# Redesigning a Nanobody Against a WYL Domain-Containing Protein

The target is a WYL domain-containing protein from Pseudomonadota, and the sequence shown may be one domain of it.

Target sequence: MGQDHLRLAIRLERRLYLHYRDAGGRVSQRVVWPFALVYFEQARVLMAWCEQRGDFRNFRADRIAQAELQEDRYPRRRRALLQALRRTRDDAGHSLLPETDSIDR

Starting nanobody sequence: EVKLVESGGGLVQPGGSLRLSCAASGSLLDFFIIGWYRQTPGKQRDLVADIIILLSPRYGDSVKGRFTISRDNTKNTVYLQMNSLKPEDTAVYYCYGRLDSDEGYWGQGTQVTVSS

Computed backbone of the complex, before any changes:
Amino acid sequence: MGQDHLRLAIRLERRLYLHYRDAGGRVSQRVVWPFALVYFEQARVLMAWCEQRGDFRNFRADRIAQAELQEDRYPRRRRALLQALRRTRDDAGHSLLPETDSIDR
Amino acid sequence: EVKLVESGGGLVQPGGSLRLSCAASGSLLDFFIIGWYRQTPGKQRDLVADIIILLSPRYGDSVKGRFTISRDNTKNTVYLQMNSLKPEDTAVYYCYGRLDSDEGYWGQGTQVTVSS
Repeated sequence: MGQDHLRLAIRLERRLYLHYRDAGGRVSQRVVWPFALVYFEQARVLMAWCEQRGDFRNFRADRIAQAELQEDRYPRRRRALLQALRRTRDDAGHSLLPETDSIDR
Repeated sequence: EVKLVESGGGLVQPGGSLRLSCAASGSLLDFFIIGWYRQTPGKQRDLVADIIILLSPRYGDSVKGRFTISRDNTKNTVYLQMNSLKPEDTAVYYCYGRLDSDEGYWGQGTQVTVSS
């Protein structure tokens, strides 16, 4: 259930409502703009802009208790979100990665 | 409890190499950003290198080409390989990580001294 919603939200560029338990054990509800799902052998990590924090965040997929796809699209393209994250890294003078729907590492 | 522990510092001659390790008490995948800073007395901590998932590593200008950051998610450890060391690399090196909860964590630091 949750994995299908993660990929769909990325593909459709829609807001995703998350019921999330962080690494410190705190429970929260968040509305996020997911733009990548990265696969590691140990876990999957959702990369998104978090509306509540006004900043980029990573979410462990195994720590998402509930993910609800919203009808509204978020107001940025996935590529623009990734580019904005890269610009925070002071590496804009080099190359940007190609546009992707999902990235496996 | 989130904890970062550095190791691998020491005394080395100019032109030498050293590898620092930073062991996380939990999963490295819980960190949005993790990396290394260094500090000389009387100065602010300066970025050495850091990693965000999906992005190329970032390096400070003075270490680019000589230092390499890497991560081992199975051992929950981040490494800093330091080659072609110079006296100006002498500093306390700190591991730094920021969780998905916006909390930043610093290790206690490990001294690197480059001297003939």

Both the structures and the outcomes here are computed, not measured: each predicted change in binding reflects how a structure prediction model scores that variant's interface. Residues are numbered sequentially along each chain.

## 1. L29F

What happens if a leucine in CDR1 becomes a phenylalanine? In the parent, the binder's Leu29 packs against the target's Phe40 and Ala43. The replacement keeps the side chain hydrophobic but makes it larger and aromatic.

The variant scores below the parent, which stays in place. Phe29 actually touches more of the target, adding Gln42 and Arg60, but the neighboring Ile52, Ile53 and Leu54 each lose a hydrophobic contact. The bulkier ring may be crowding a surface that leucine fits better.

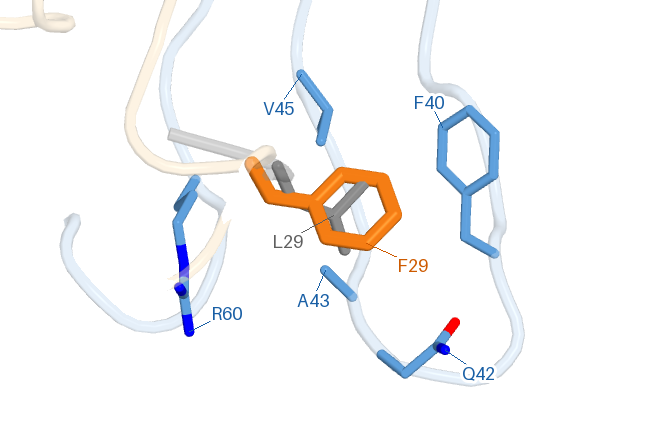
Close-up of L29F, with the old side chain in gray, the new one in orange and target residues Phe40, Gln42, Ala43, Val45 and Arg60 in blue. Only one of the repeated predictions is pictured each time, with dashes for its possible hydrogen bonds; the text follows the consensus of the predictions, so the two can differ.

## 2. L55E

Could an acid in CDR2 make use of a nearby arginine? The binder's Leu55 packs on the target's Leu85 and Arg86, so L55E offers a negative charge to Arg86 at the expense of a greasy side chain.

This replacement is computed to be unfavorable, and the parent stays. Glu55 does form the salt bridge with Arg86, but contact with Leu85 is gone and the whole pose shifts. The new charge probably doesn't repay the lost hydrophobic packing.

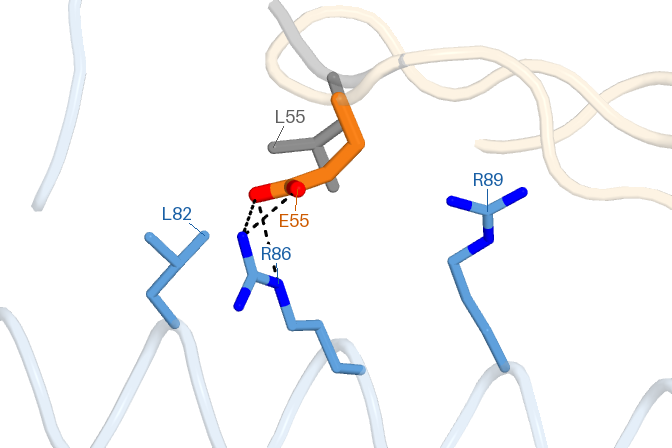
Close-up of L55E, with the old binder laid onto the new pose and target residues Leu82, Arg86 and Arg89 drawn.

## 3. L99M

Does a CDR3 residue with no steady target contact matter? Leu99 is one, and L99M swaps it for another hydrophobic side chain of similar size, unbranched and more flexible.

The variant scores above the parent and becomes the new parent. Met99 now packs on the target's Ala23, while the binder's Asp102 loses its packing on Arg57. Methionine's flexibility may help it reach that small hydrophobic patch.

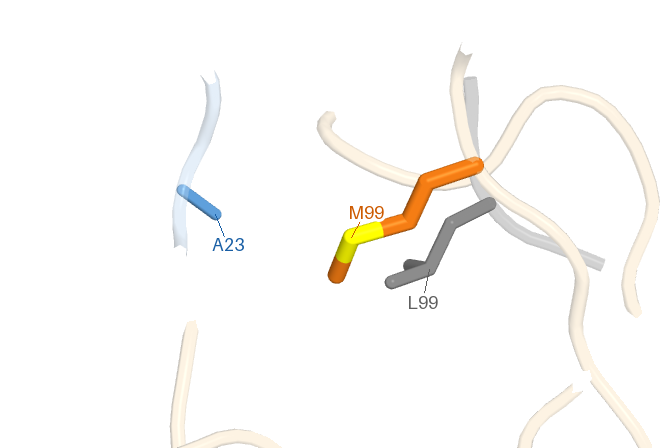
Close-up of L99M, with target residue Ala23 drawn.

## 4. F32T

Is a large aromatic ring needed in CDR1? The parent's Phe32 packs on the target's Phe56, Arg57 and Asn58. F32T puts a much smaller, polar side chain there.

The change is computed to be favorable, and threonine is carried forward. Thr32 keeps only the Arg57 contact, but the pose shifts: the backbones of Leu29 and Phe31 now hydrogen-bond to Asn58, and Ile33 packs on Thr88. Asp30 loses its salt bridge with Arg60 along the way. A smaller residue may simply let the loop settle differently.

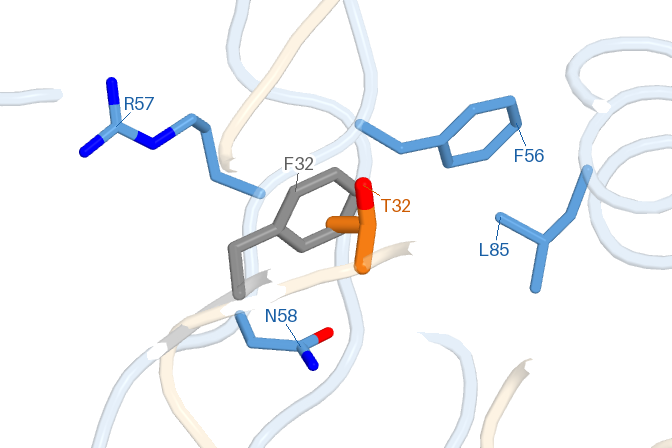
Close-up of F32T, with target residues Phe56, Arg57, Asn58 and Leu85 drawn.

## 5. L55N

If a charge is tried at position 55, what about a neutral polar group? In the current parent, Leu55 packs on the target's Leu82 and Arg86. L55N replaces it with a shorter, polar amide.

A large predicted loss follows, so leucine stays. Asn55 makes no lasting contact with the target, the pose shifts, and Leu29 gives up its packing on Val45 and its backbone hydrogen bond to Asn58. As with glutamate, the likely problem is a polar group where hydrophobic surface is wanted.

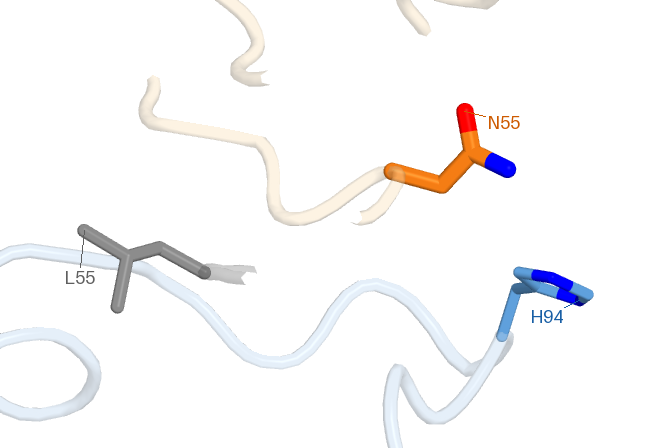
Close-up of L55N, with the old binder laid onto the new pose and target residue His94 drawn.

## 6. D50N

How much does the charge on Asp50 count? This CDR2 residue forms a salt bridge with the target's Arg89, packs on it, and makes a backbone hydrogen bond to it. D50N keeps nearly the same shape but removes the negative charge.

The variant falls far below the parent and is dropped. Asn50 still packs on Arg89, but the salt bridge is gone. Since size hardly changes, the missing charge is the likeliest cause.

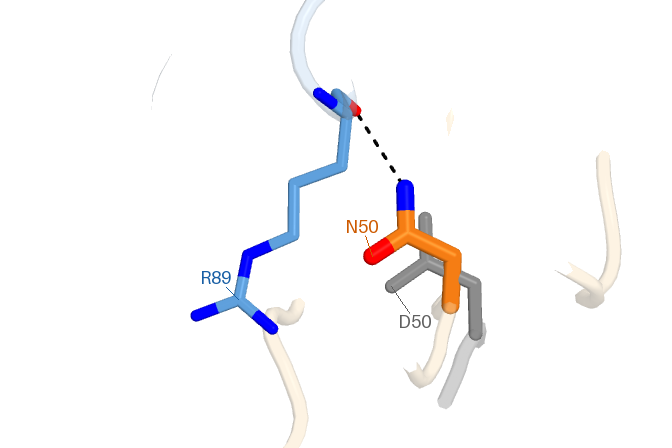
Close-up of D50N, with target residue Arg89 drawn.

## 7. I53E

Can the middle of CDR2 accept a charge? The binder's Ile53 sits against the target's Val38, Phe40 and Met47, and I53E places a negatively charged side chain among them.

The replacement is expected to hurt badly, and the parent is kept. The model no longer settles on a binding pose it trusts, so there are no new contacts to interpret. Burying a charge against three hydrophobic residues, with no partner there to balance it, is a plausible reason.

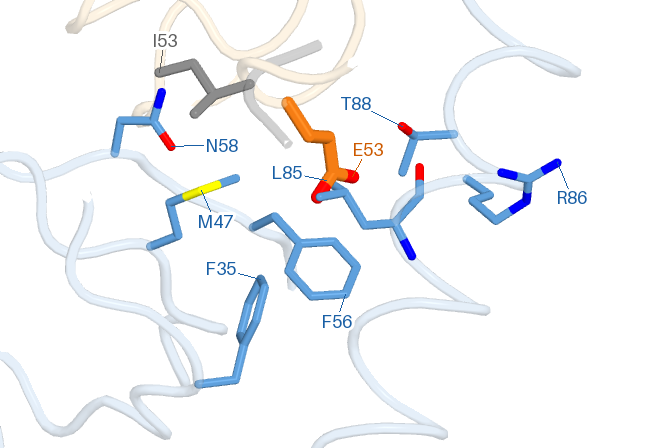
Close-up of I53E, with the variant laid onto the earlier design's pose and target residues Phe35, Met47, Phe56, Asn58, Leu85, Arg86 and Thr88 drawn.

## 8. D30N

Does CDR1 depend on its acid as well? Asp30 forms a salt bridge with the target's Arg63. D30N retains the size and the capacity for hydrogen bonding, but not the charge.

The prediction is a steep loss, and Asp30 remains. Asn30 hydrogen-bonds to both Arg60 and Arg63, yet the pose shifts, and Ser27 and Leu29 lose contacts. Beside two arginines, a neutral amide is probably a weak substitute for a negative charge.

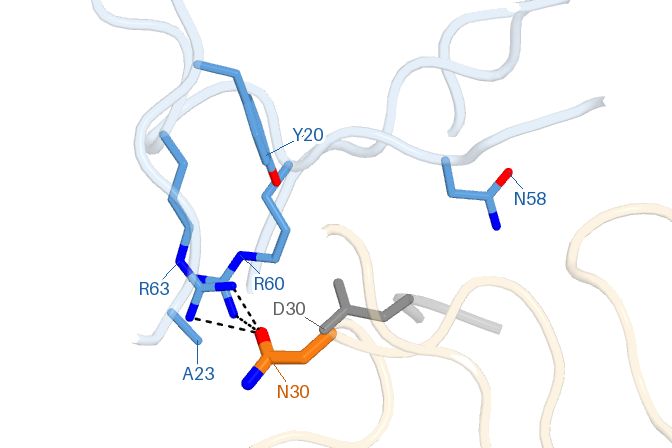
Close-up of D30N, with target residues Tyr20, Ala23, Asn58, Arg60 and Arg63 drawn.

## 9. I33T

Threonine is now at position 32; would it also suit position 33? The binder's Ile33 packs on the target's Thr88 and Arg89. I33T trims that side chain and adds a hydroxyl.

This one scores far below the parent, and isoleucine stays. Thr33 makes only slight contact with Arg89, and in the shifted pose the backbone hydrogen bonds from Leu29 and Phe31 to Asn58 disappear. The smaller, more polar side chain likely gives up packing that isoleucine supplied.

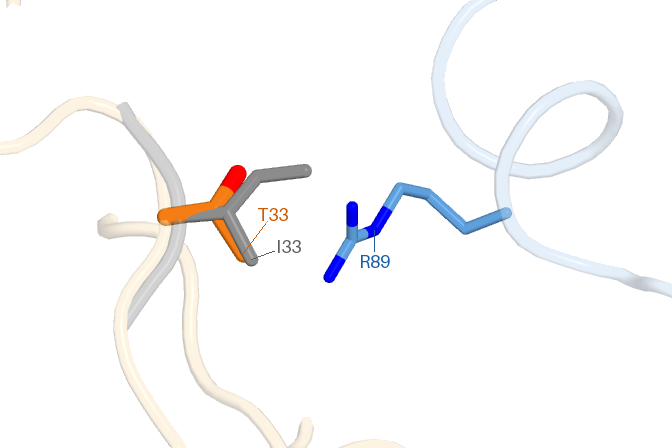
Close-up of I33T, with the old binder laid onto the new pose and target residue Arg89 drawn.

## 10. M99Y

Would a larger aromatic do more at position 99? In the current pose, Met99 only grazes the target's Phe56 and Arg57. M99Y brings in a bulky ring with a hydroxyl.

The computed result is much worse, and methionine is retained. Tyr99 grazes the same two residues, so its own contacts don't explain the drop. Elsewhere, Ile33 loses Thr88, while Asp100 and Ser101 lose contacts with Asp55. Tyrosine's bulk may disturb CDR3, but that remains a guess.

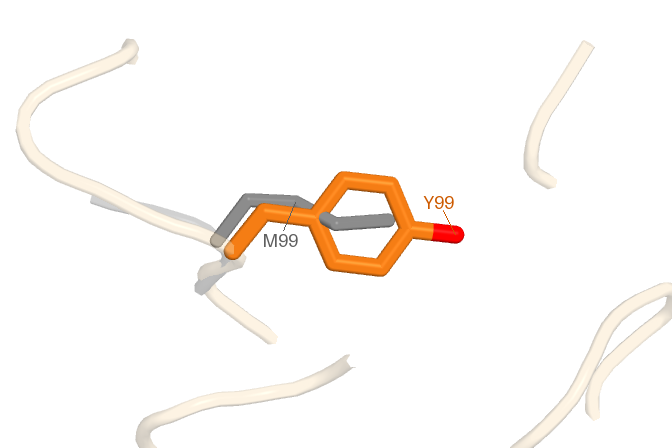
Close-up of M99Y, with the old binder laid onto the new pose and no target residue near enough to be drawn.

## 11. D50L

What if Asp50 gives way to a hydrophobic residue? The parent's aspartate still holds the target's Arg89 by salt bridge, packing and a backbone hydrogen bond. D50L offers similar bulk without charge or polarity.

Another large predicted loss leaves the parent unchanged. No trustworthy pose emerges, so the new contacts can't be read. The result is consistent with D50N: Arg89 seems to need a negative partner.

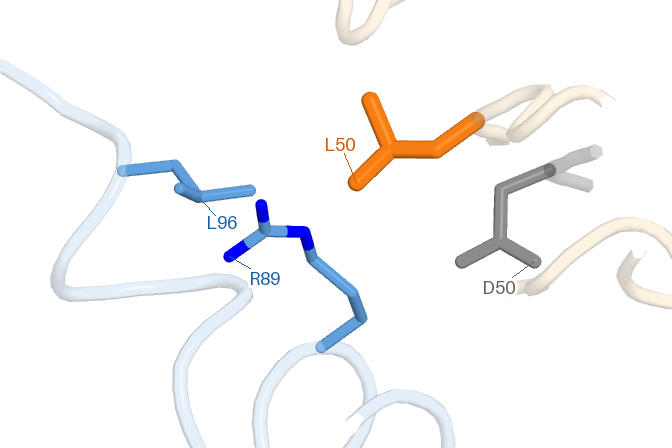
Close-up of D50L, with target residues Arg89 and Leu96 drawn.

## 12. D50G

And if the side chain at position 50 is removed altogether? D50G strips away everything that Asp50 uses to pair with the target's Arg89, leaving only backbone.

The variant ranks far below its parent and isn't carried forward. Again the model gives no pose worth trusting. Amide, hydrophobic and absent side chains all fare badly here, and what they share is the loss of the negative charge.

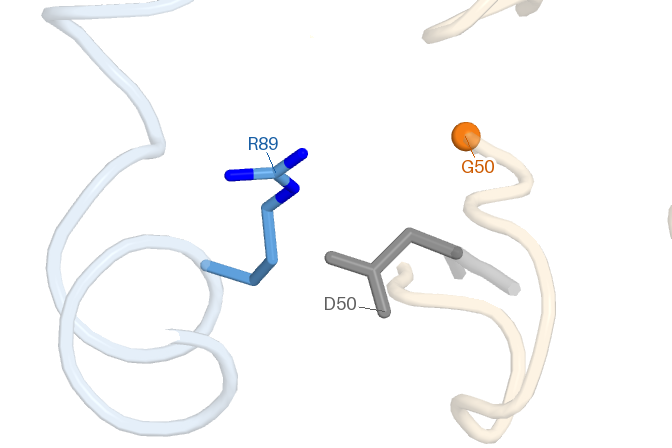
Close-up of D50G, with target residue Arg89 drawn.

## 13. L55F

Position 55 has been tested with polar groups; what about a larger hydrophobic one? Leu55 packs on the target's Leu82 and Arg86, and L55F replaces it with an aromatic ring.

Here there is a predicted gain, and Phe55 joins the parent. It packs on the same two residues, so the contact list alone doesn't explain the improvement. A broader aromatic surface against Leu82 and Arg86 is a reasonable inference.

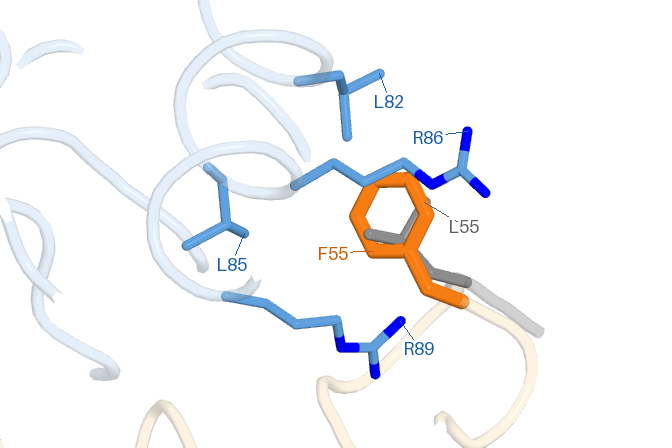
Close-up of L55F, with target residues Leu82, Leu85, Arg86 and Arg89 drawn.

## 14. G104Q

Can a CDR3 glycine be put to work? Gly104 has no steady contact with the target. G104Q adds a long, neutral side chain that can hydrogen-bond.

The replacement is expected to help, and it is kept. The Gln104 side chain hydrogen-bonds to the backbone of the target's Gly93, and Ser27 now packs on Arg60. The new polar contact, made where there was none, probably accounts for some of the gain.

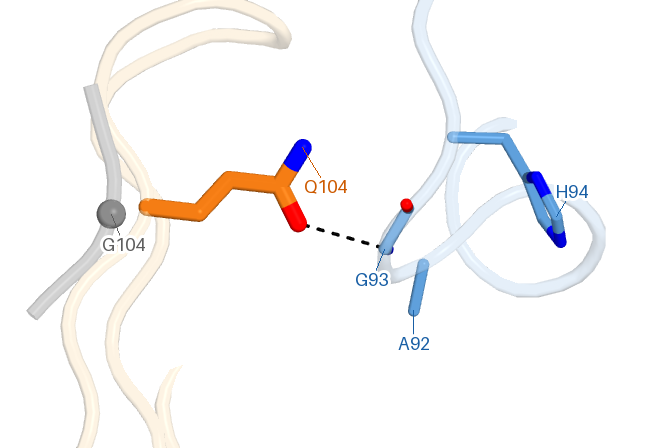
Close-up of G104Q, with target residues Ala92, Gly93 and His94 drawn.

## 15. P57L

Does the proline in CDR2 matter if it hardly meets the target? Pro57 just brushes Arg89. P57L substitutes a flexible hydrophobic residue for a rigid one.

The model puts this variant far below the parent, and proline stays. Leu57 does pack on the target's Leu96, but the pose shifts and Ser27 loses both its contacts with Arg60. Losing proline's rigidity may let the loop drift.

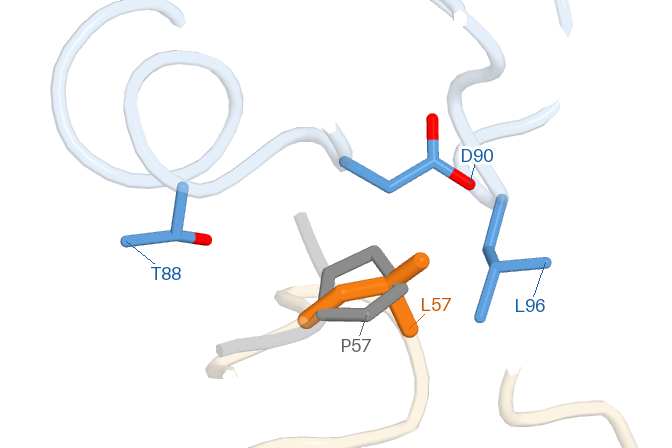
Close-up of P57L, with the old binder laid onto the new pose and target residues Thr88, Asp90 and Leu96 drawn.

## 16. E103Q

Is Glu103 as dependent on its charge as the two aspartates? This CDR3 residue forms salt bridges with the target's Arg53 and Arg57. E103Q keeps the length and drops the charge.

The score is essentially unchanged, and the parent stands. Gln103 hydrogen-bonds to Arg57, while Tyr37 and Trp106 gain packing on Gly93. Those contacts may offset the lost salt bridges.

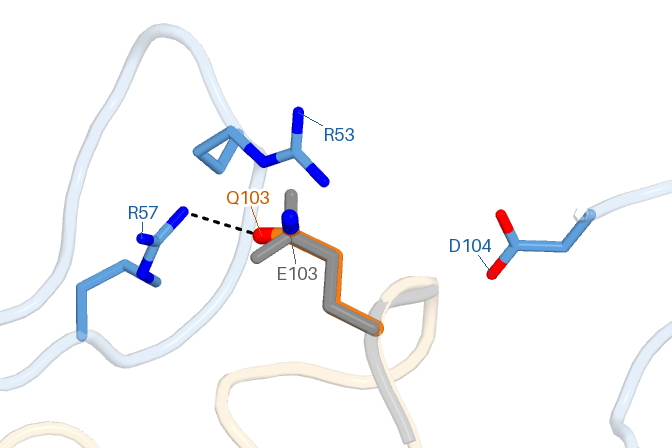
Close-up of E103Q, with target residues Arg53, Arg57 and Asp104 drawn.

## 17. E103N

Does a shorter amide at position 103 behave differently? E103N removes the same salt bridges with the target's Arg53 and Arg57, and some reach as well.

Once more the variant comes out level with the parent, which is kept. Asn103 only skims Arg53, and Trp106 again picks up Gly93. With both amides level, the charge here appears dispensable.

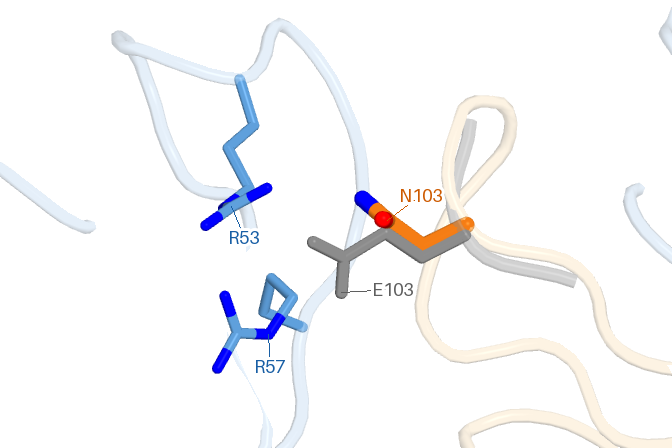
Close-up of E103N, with target residues Arg53 and Arg57 drawn.

## 18. F55L

Now that the parent has changed around it, does position 55 still prefer phenylalanine? Phe55 packs on the target's Leu82 and Arg86, and F55L restores the original leucine.

The reversal brings a large predicted loss, so phenylalanine stays. Leu55 touches Leu85, Arg86 and Arg89 but not Leu82, and the pose shifts. Leucine's smaller surface may not hold this arrangement as well.

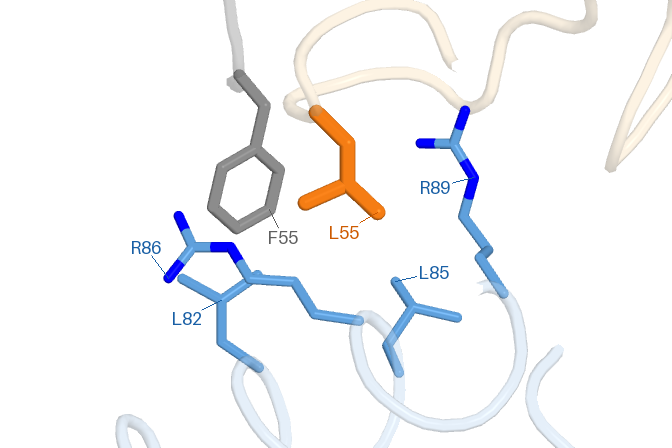
Close-up of F55L, with target residues Leu82, Leu85, Arg86 and Arg89 drawn.

## 19. S56G

Does Ser56 contribute anything beyond its backbone? In CDR2, that backbone hydrogen-bonds to the target's Arg89. S56G deletes the side chain and leaves the backbone.

The variant is computed to be strongly unfavorable, and serine remains. The hydrogen bond to Arg89 survives, and Ser27's packing on Arg60 is the only contact lost, so the contacts explain little. Glycine's extra flexibility may unsettle the loop.

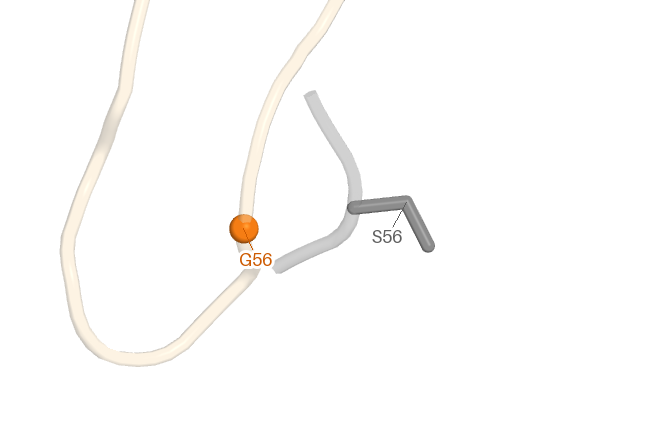
Close-up of S56G, with no target residue near enough to be drawn.

## The final design

The best design carries L99M/F32T/L55F/G104Q and is predicted to be far better than the starting nanobody.

Final nanobody sequence: EVKLVESGGGLVQPGGSLRLSCAASGSLLDFTIIGWYRQTPGKQRDLVADIIILFSPRYGDSVKGRFTISRDNTKNTVYLQMNSLKPEDTAVYYCYGRMDSDEQYWGQGTQVTVSS

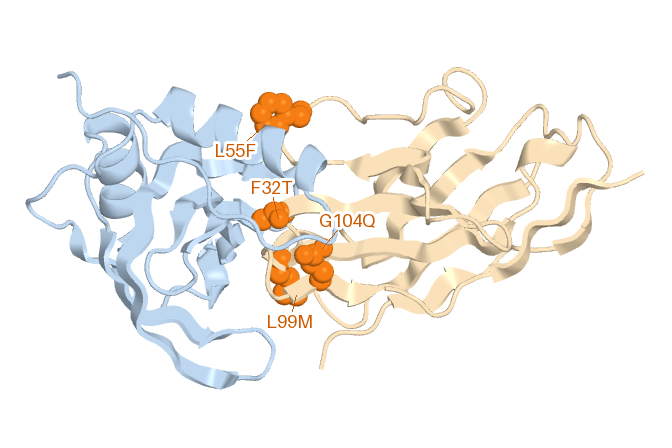
The whole final complex, with the target in pale blue, the binder in pale orange and the side chains that differ from the start as orange spheres.

## What this target wants from a binder

The predictions favor negative charge in two places. Asp50 faces the target's Arg89, and every neutral replacement tried there fares far worse. Asp30 faces Arg63, and its amide does too. An arginine nearby doesn't always call for an acid, though: Glu103 can become either amide at no predicted cost, and glutamate at position 55 scores worse despite gaining a salt bridge.

Hydrophobic side chains suit the rest of the core. Position 55 favors phenylalanine over leucine, and leucine over the polar residues tried. Ile53 should stay uncharged against Val38, Phe40 and Met47, and Ile33 outperforms threonine. Bigger isn't always better: leucine beats phenylalanine at position 29, threonine beats phenylalanine at position 32, and methionine beats both leucine and tyrosine at position 99.

At position 104, a glutamine that reaches the backbone of Gly93 is favored over glycine. Pro57 and Ser56 are best left alone, perhaps because they help shape CDR2, though the contacts don't settle why.